Researcher: The target is a NIPSNAP family containing protein from Actinomycetota.

Target sequence: MIWQLRTYTIKPGEMDGFLDLWRNWVVPARERLGFEIRGGWFDEQDGTFIWLVGHAAPDGWEAIERHYYEEGGRENFPRDPKDFLAQIETRLLSEA

Starting nanobody, numbered sequentially: EVQLVESGGGLVQAGGSLRLSCVASGIESNFYTAAWYRQPPGNERDWVATIEGGRTTYADSVKGRFTVSRDNAKNTLYLQMNSLEPEDTATYYCWDSPLGIWGQGTLVTVSS

Predicted starting complex, target first:
């Protein structure tokens, strides 16, 4: 099981819209392709959103992530998630 | 608008070297999980190299000649290409896995 920590800076005024998109569109699309979601947290003061997404990733994380962007139905989302973000940082983690 | 911008392509003679760069525009990204692909003229896009944190992997055809790297201070992804061969002629694309987007590509032409 490989985990990706995703840390976003959300653009001013966009947090509520982003949370709606994340809950109703991003999470279900990830889960449909076998991703596991472990939490989503935000801080309105500085616009931070943090979440963990995991997958067995039998051919490595890059392969399953690319499959998600190609087959996950993101073209059907009401907005592109990238349009909410000023910054994205990620890192890959193994379970302890 | 959010996009990846590749640069550093051009015309080079066989045996030469080039370094490609990729940066994100419209967003900051750290390129923690990223890759290079290439599309030779008239062919499909082929995987070239992947970086995942501190780990790198390469297609057999470029192993030992190409090096993928990341400058964390500049948030820039690189592909160092040495000992170039005519078969390396292609449009090179970066892929940023967390953003799920491709760049527009940079053309590399290796002449005999």
């Amino acid at each position: 099981m490989i985990w990706q920590l995703r840390t976003y800076t959300i653009k001013p005024g966009e947090m509520d819209g982003f949370l709606d998109l994340w809950r109703n569109w991003v999470v279900p699309a990830r889960e449909r392709l076998g991703f596991e979601i472990r939490g989503g947290w935000f801080d309105e003061q500085d616009g931070t959103f943090i979440w963990l997404v995991g997958h067995a990733a039998p051919d490595g994380w890059e392969a399953i992530e690319r499959h998600y962007y190609e087959e996950g139905g993101r073209e059907n989302f009401p907005r592109d998630p990238k349009d909410f973000l000023a910054q994205i940082e990620t890192r890959l983690l193994s379970e302890a | 608008e959010v996009q990846l911008v590749e640069s550093g392509g051009g015309l080079v003679q066989a045996g030469g070297s080039l370094r490609l760069s990729c940066v994100a525009s419209g967003i900051e990204s750290n390129f923690y999980t990223a890759a290079w692909y290439r599309q030779p003229p008239g062919n499909e896009r082929d995987w070239v190299a992947t970086i995942e944190g501190g780990r790198t992997t390469y297609a057999d055809s470029v192993k030992g000649r190409f090096t993928v790297s990341r400058d964390n201070a500049k948030n820039t992804l690189y592909l160092q290409m040495n000992s170039l061969e005519p078969e390396d002629t292609a449009t090179y694309y970066c892929w940023d896995s967390p953003l799920g987007i491709w760049g527009q590509g940079t053309l590399v032409t290796v002449s005999s």

Modeller: All structures and binding outcomes here are predictions from modelled complexes, not measurements.

Researcher: What does E28K do in the nanobody's CDR1?

Modeller: Predicted binding is stronger, making this the incumbent. Like the glutamate, lysine lies against target Q87 and forms backbone hydrogen bonds with target A86 and I88. Those unchanged contacts don't explain the gain, though the positive charge may suit an acidic target.

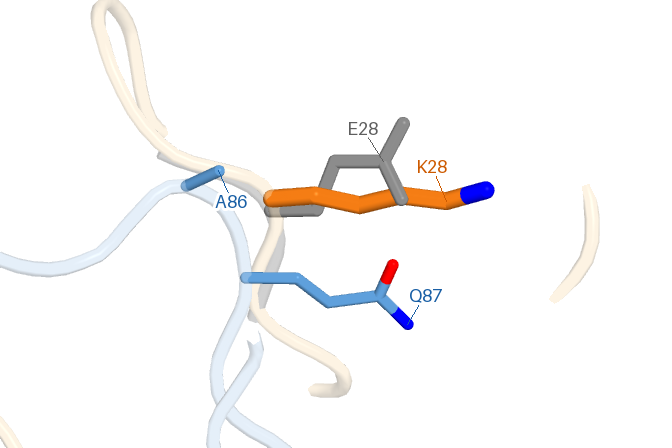
E28K beside target A86 and Q87, with the old side chain gray, the new orange and target residues blue. Dashes in these pictures mark polar contacts in a single prediction; the text counts only contacts that most of the models share.

Researcher: And adding I27V/Y32E, both in CDR1?

Modeller: The pair comes out ahead in the prediction and is kept. Valine stays against target L85 and Q87 but leaves I88. Glutamate retains tyrosine's contacts along the target's T90–L92 strand, adding hydrogen bonds to Q4, T90 and the backbone of R91 and L92. Binder T33 also gains a bond to target Q4. This polar network plausibly helps, but neither mutation is isolated.

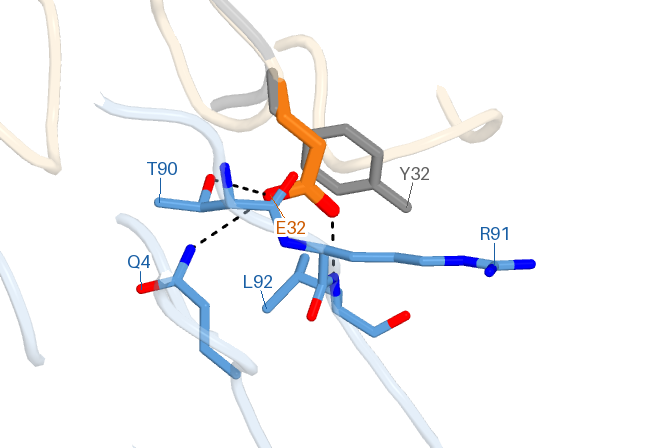
Y32E with target Q4, T90, R91 and L92.

Researcher: How about P98Y/L99M in CDR3?

Modeller: Predicted binding is far weaker, so the incumbent stays. Tyrosine keeps proline's backbone bond to target Y69 but loses T90, while methionine trades leucine's contact with target I88 for K82. The larger ring and more flexible chain may unseat the loop.

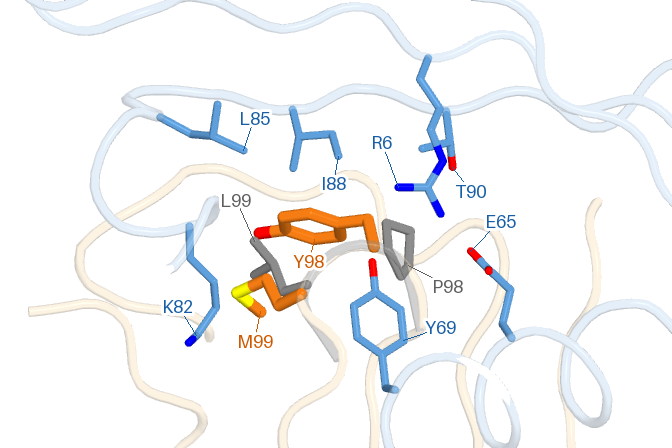
P98Y/L99M near target Y69, K82, I88 and T90.

Researcher: What happens with V27S/S29W in CDR1?

Modeller: It falls behind in the prediction. Serine only grazes target L85 and Q87, where valine made firm contact. Tryptophan reaches target Q87 and I88, which the original serine hardly engaged, but binder K28 loses its backbone bond to target A86. The added surface apparently cannot compensate.

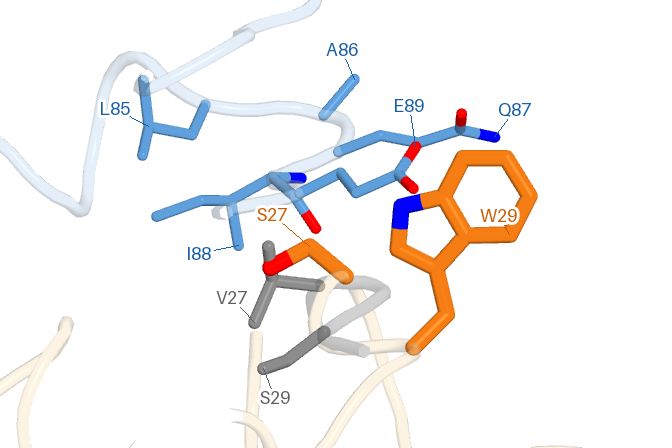
V27S/S29W along target L85 through E89.

Researcher: What about E52L in CDR2?

Modeller: It is predicted to boost binding and joins the incumbent. Leucine gives up glutamate's hydrogen bonds to the backbone of target W61 and E62, but still rests against target L92. A hydrophobic side chain probably suits that neighbour better, and it removes a negative charge near target E62.

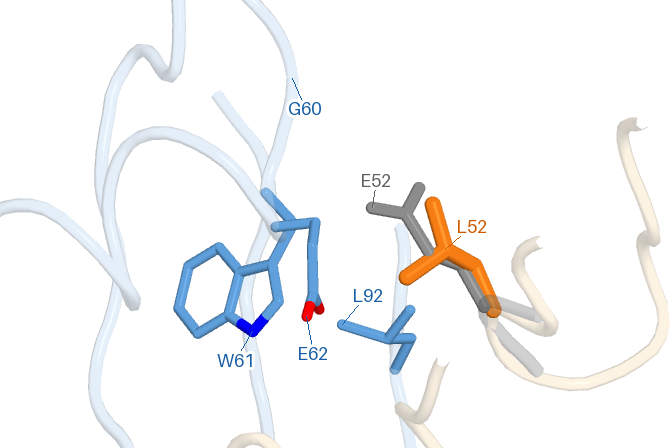
E52L among target G60, W61, E62 and L92.

Researcher: And S29P/P98N, spanning CDR1 and CDR3?

Modeller: Predicted binding is weaker. Proline at 29 only brushes target I88, as serine did. Asparagine at 98 adds hydrogen bonds to target Q4, R6 and T90 but loses I88, and binder T33 loses its bond to target Q4. Removing one proline and adding another may disturb either loop.

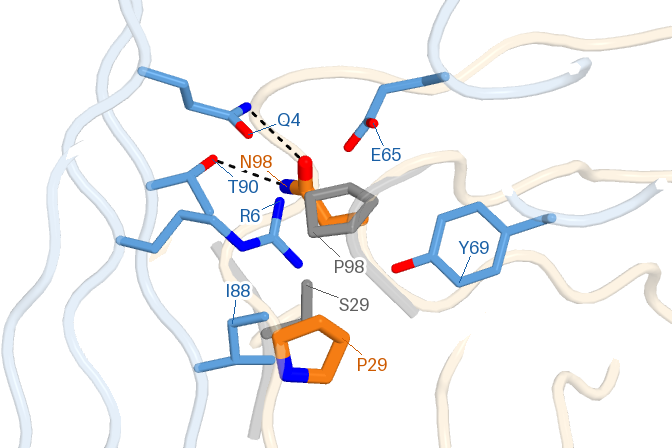
P98N/S29P near target Q4, R6, I88 and T90.

Researcher: What does N30D/G53K do, in CDR1 and CDR2?

Modeller: It is predicted to weaken binding sharply, and the complex cannot be placed reliably. In the incumbent, N30 bonds to the backbone of target I88 and T90 and touches E89, while binder G53 skims target L92. Aspartate might repel E89, or lysine might not fit, but both are guesses.

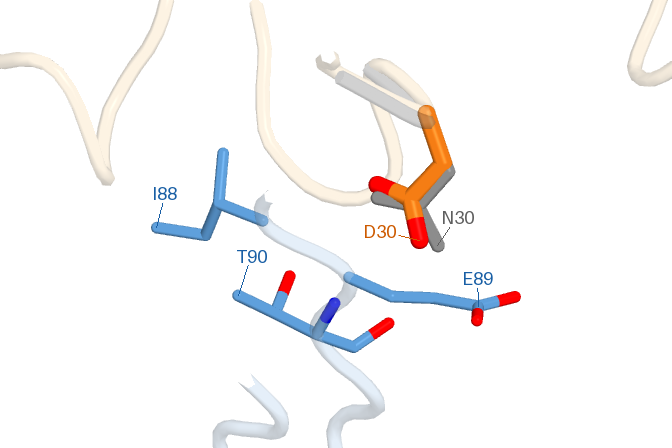
N30D laid onto the earlier design's pose, beside target I88, E89 and T90.

Researcher: How does T33P/P98D fare?

Modeller: Far behind in the prediction. In CDR1, threonine bonded to target Q4 and touched W61 and L92; proline merely grazes L92. Aspartate at 98 gains bonds to target R6 and T90 but loses the one to Y69. Binder E32 also loses its side-chain bonds to target Q4 and T90, suggesting the polar network has loosened.

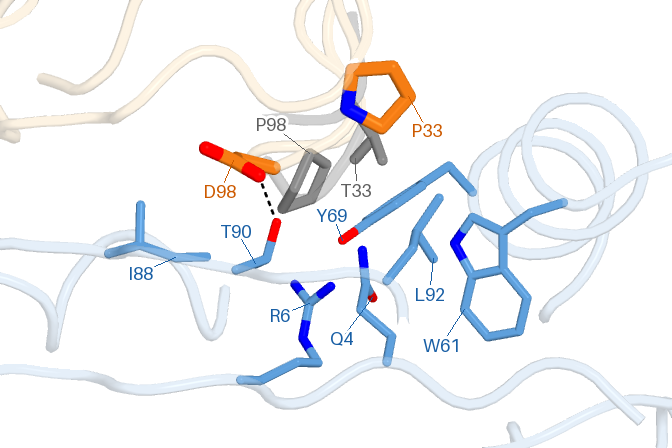
P98D/T33P near target Q4, R6, Y69, T90 and L92.

Researcher: What about S29F/W95D?

Modeller: Predicted binding is much weaker, with no trustworthy arrangement of the complex. Binder W95, in CDR3, lay against R66 and Y69 on a target helix, and a small charged aspartate is unlikely to replace that broad ring. Phenylalanine adds bulk where serine skimmed target I88, so the blame is unresolved.

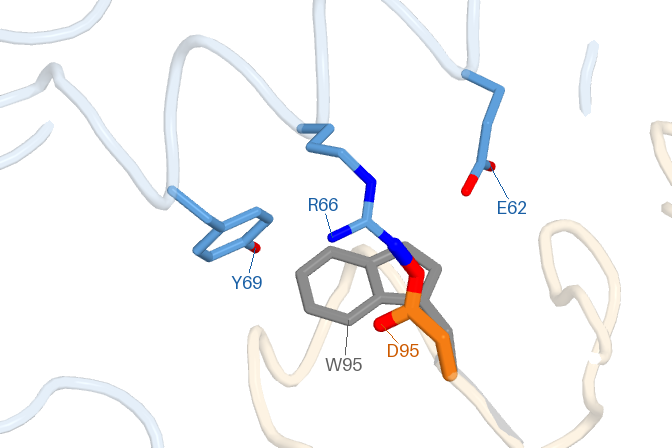
W95D with target E62, R66 and Y69.

Researcher: And L99S alone?

Modeller: It is predicted to diminish binding greatly. Leucine sat against target I88, whereas serine only brushes Y69, K82 and I88. Binder T33's bond to target Q4 also disappears. Serine seems too small and polar to fill this spot.

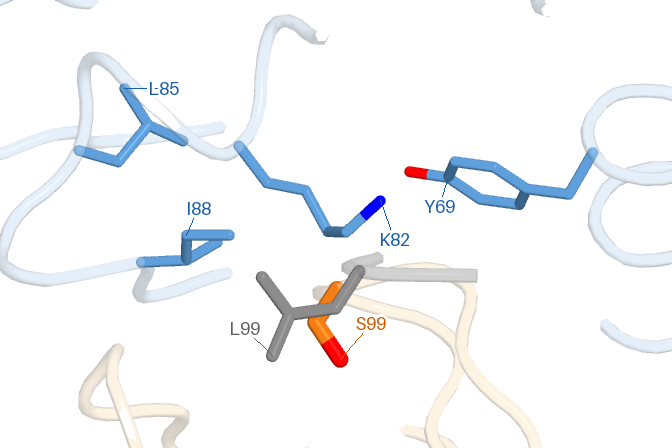
L99S among target Y69, K82, L85 and I88.

Researcher: What does T33L do?

Modeller: It comes out behind in the prediction. Leucine touches target E62 instead of W61 and L92, and has no hydroxyl to bond with Q4. Binder E32 loses its bond to target Q4 too, so threonine's small, polar side chain appears to support its neighbour.

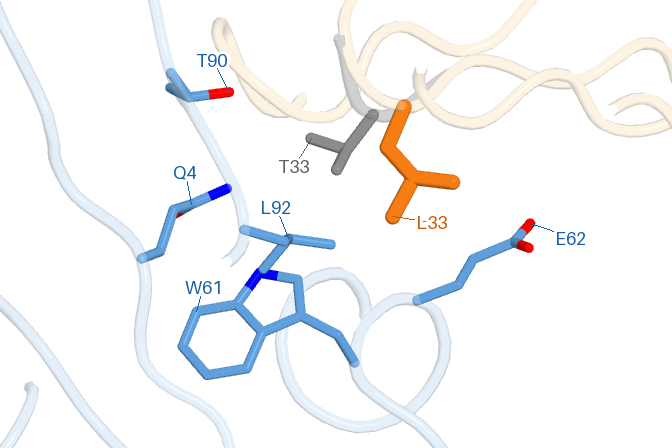
T33L near target Q4, W61, E62 and L92.

Researcher: How about S29K/I101L?

Modeller: The pair is predicted to strengthen binding and becomes the incumbent. Lysine makes firm contact with target I88, which serine only grazed, perhaps through its long hydrocarbon stem. In CDR3, leucine keeps isoleucine's contact with target K82, while binder S97 gains target E65 and binder P98 leaves target I88. Either mutation could be responsible.

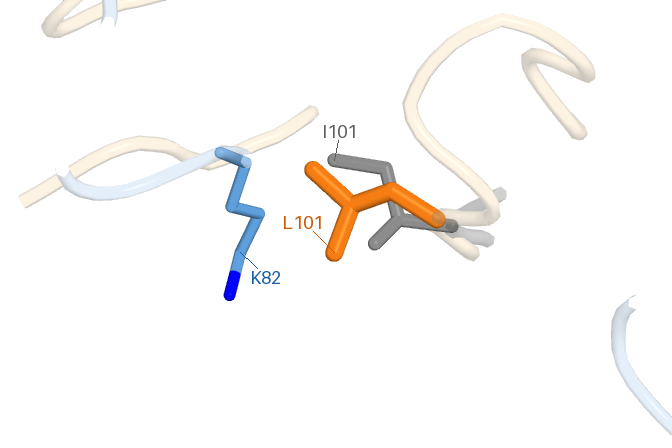
I101L beside target K82.

Researcher: And V27M/L99D?

Modeller: Predicted binding is far weaker. Methionine extends valine's contacts to target K82 and I88, but binder K29 loses its contact with that isoleucine. Aspartate still touches target I88, as leucine did, though placing a charge against a hydrophobic side chain is probably costly.

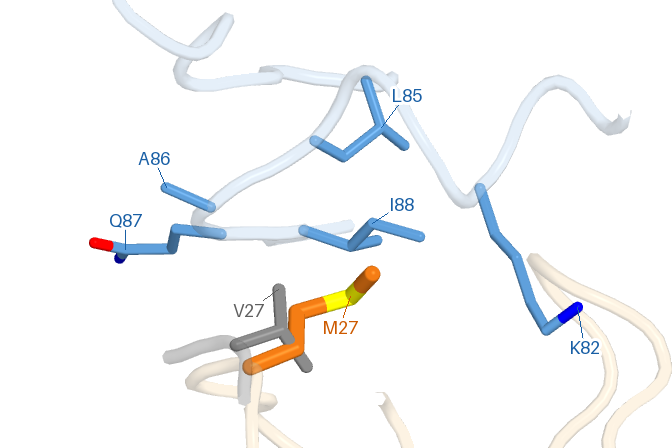
V27M near target K82, L85, Q87 and I88.

Researcher: What happens with E32H?

Modeller: It is predicted to diminish binding. Histidine still lies along target T90–L92 and bonds to the L92 backbone, but loses glutamate's bonds to Q4, T90 and R91. Binder T33 also lets go of target Q4 and W61. This single change suggests the carboxylate's hydrogen bonding matters beyond simply covering the strand.

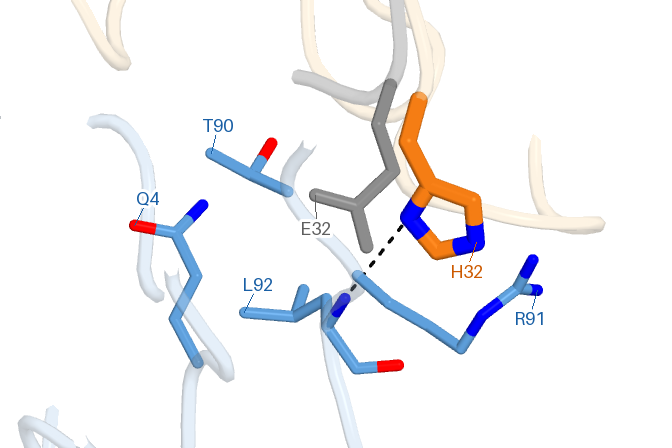
E32H with target Q4, T90, R91 and L92.

Researcher: What about T33N/L99Y?

Modeller: It lands far behind in the prediction, and its position on the target is too uncertain to read contacts. The pair replaces the threonine that met target Q4, W61 and L92 and the leucine that met target I88. Asparagine is polar but differently shaped, and tyrosine may be too bulky.

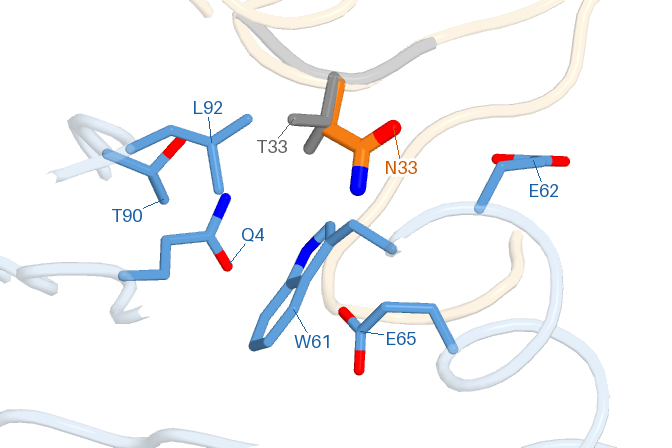
T33N laid onto the earlier design's pose, near target Q4, W61 and L92.

Researcher: And V27F alone?

Modeller: Predicted binding is weaker. Phenylalanine adds target A86 and I88 to valine's L85 and Q87. However, binder K28 loses its backbone bond to target A86, and binder K29 and L52 lose target I88 and L92, respectively. The ring seems to gain contact by displacing other residues.

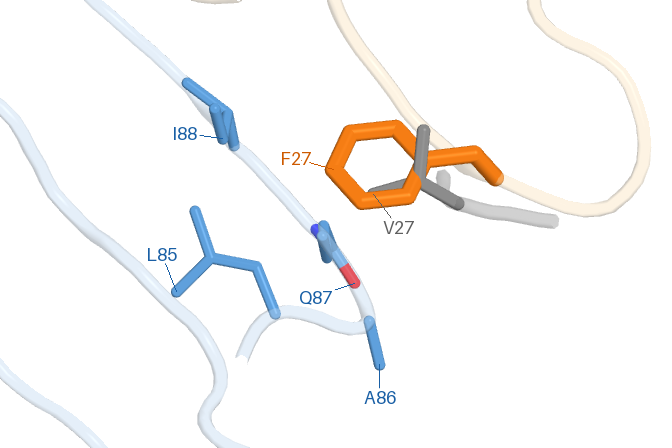
V27F along target L85 through I88.

Researcher: How does N30Y/P98T fare?

Modeller: It is predicted to weaken binding. Tyrosine keeps asparagine's contact with target E89 but drops its bond to the T90 backbone. Threonine adds bonds to target R6 and T90, yet binder T33 and S97 lose theirs to target Q4 and Y69, respectively. The new bonds may not repay those losses.

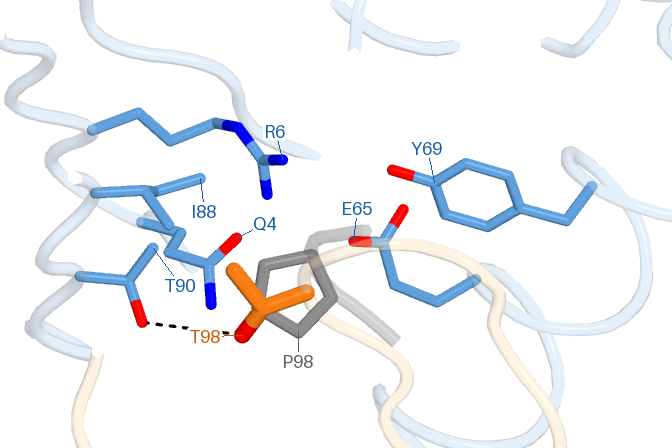
P98T near target Q4, R6, Y69 and T90.

Researcher: What does L99F do?

Modeller: It falls far behind in the prediction. Phenylalanine keeps leucine's contact with target I88 and adds K82 and L85, but binder K29 loses target I88, and binder T33 loses target Q4 and W61. Since serine also fared badly, this position seems to need leucine's size and shape as well as hydrophobicity.

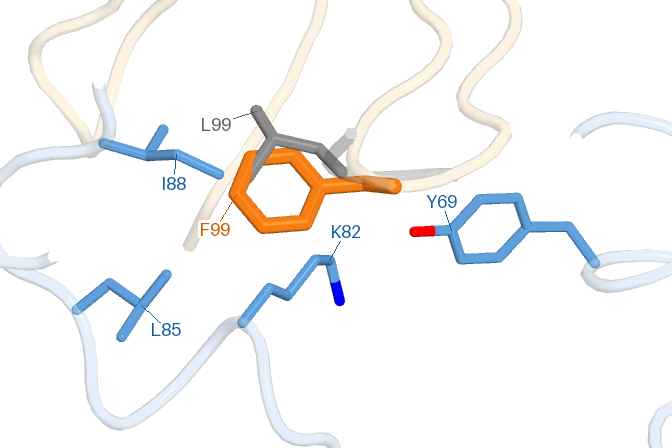
L99F among target Y69, K82, L85 and I88.

Researcher: Which design is best overall?

Modeller: The incumbent, I27V/E28K/S29K/Y32E/E52L/I101L. Its predicted binding is far stronger than the starting nanobody's, and its modelled interface is confident.

Final sequence: EVQLVESGGGLVQAGGSLRLSCVASGVKKNFETAAWYRQPPGNERDWVATILGGRTTYADSVKGRFTVSRDNAKNTLYLQMNSLEPEDTATYYCWDSPLGLWGQGTLVTVSS

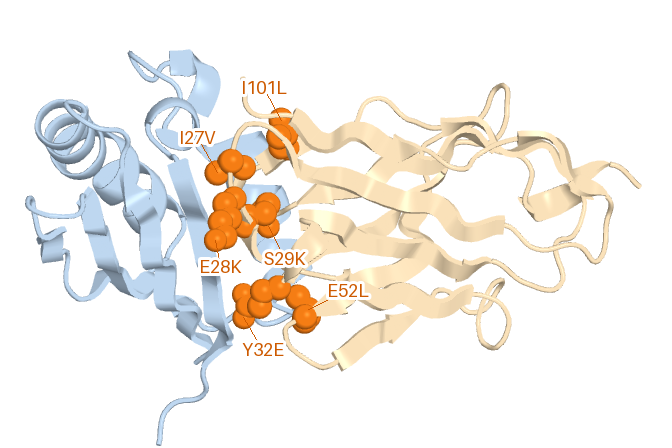
The final complex, with the target pale blue, the binder pale orange and side chains that differ from the start as orange spheres.

Researcher: So what does this target want from a binder?

Modeller: The predictions favor CDR1 running along the target's A86–L92 strand, held by backbone bonds from K28 and an amide contact from N30. They favor compact valine at 27, lysine at 28 and possibly 29, and glutamate at 32 with threonine at 33 to hydrogen-bond around target Q4 and T90. Leucine suits binder position 52, against target L92, and especially 99, against target I88.

On the target's helices, the favored design keeps framework Y37 bonded to E62 and R66, W95 against R66 and Y69, and L101 against K82. Binder P98 also looks worth keeping, although it, N30 and W95 were changed only in pairs.

The predictions disfavor aromatic bulk at binder positions 27 and 99, a small polar residue at 99, and changes that break the network around target Q4. Extra contacts at one position often come with losses elsewhere, so close fit appears to matter more than added surface.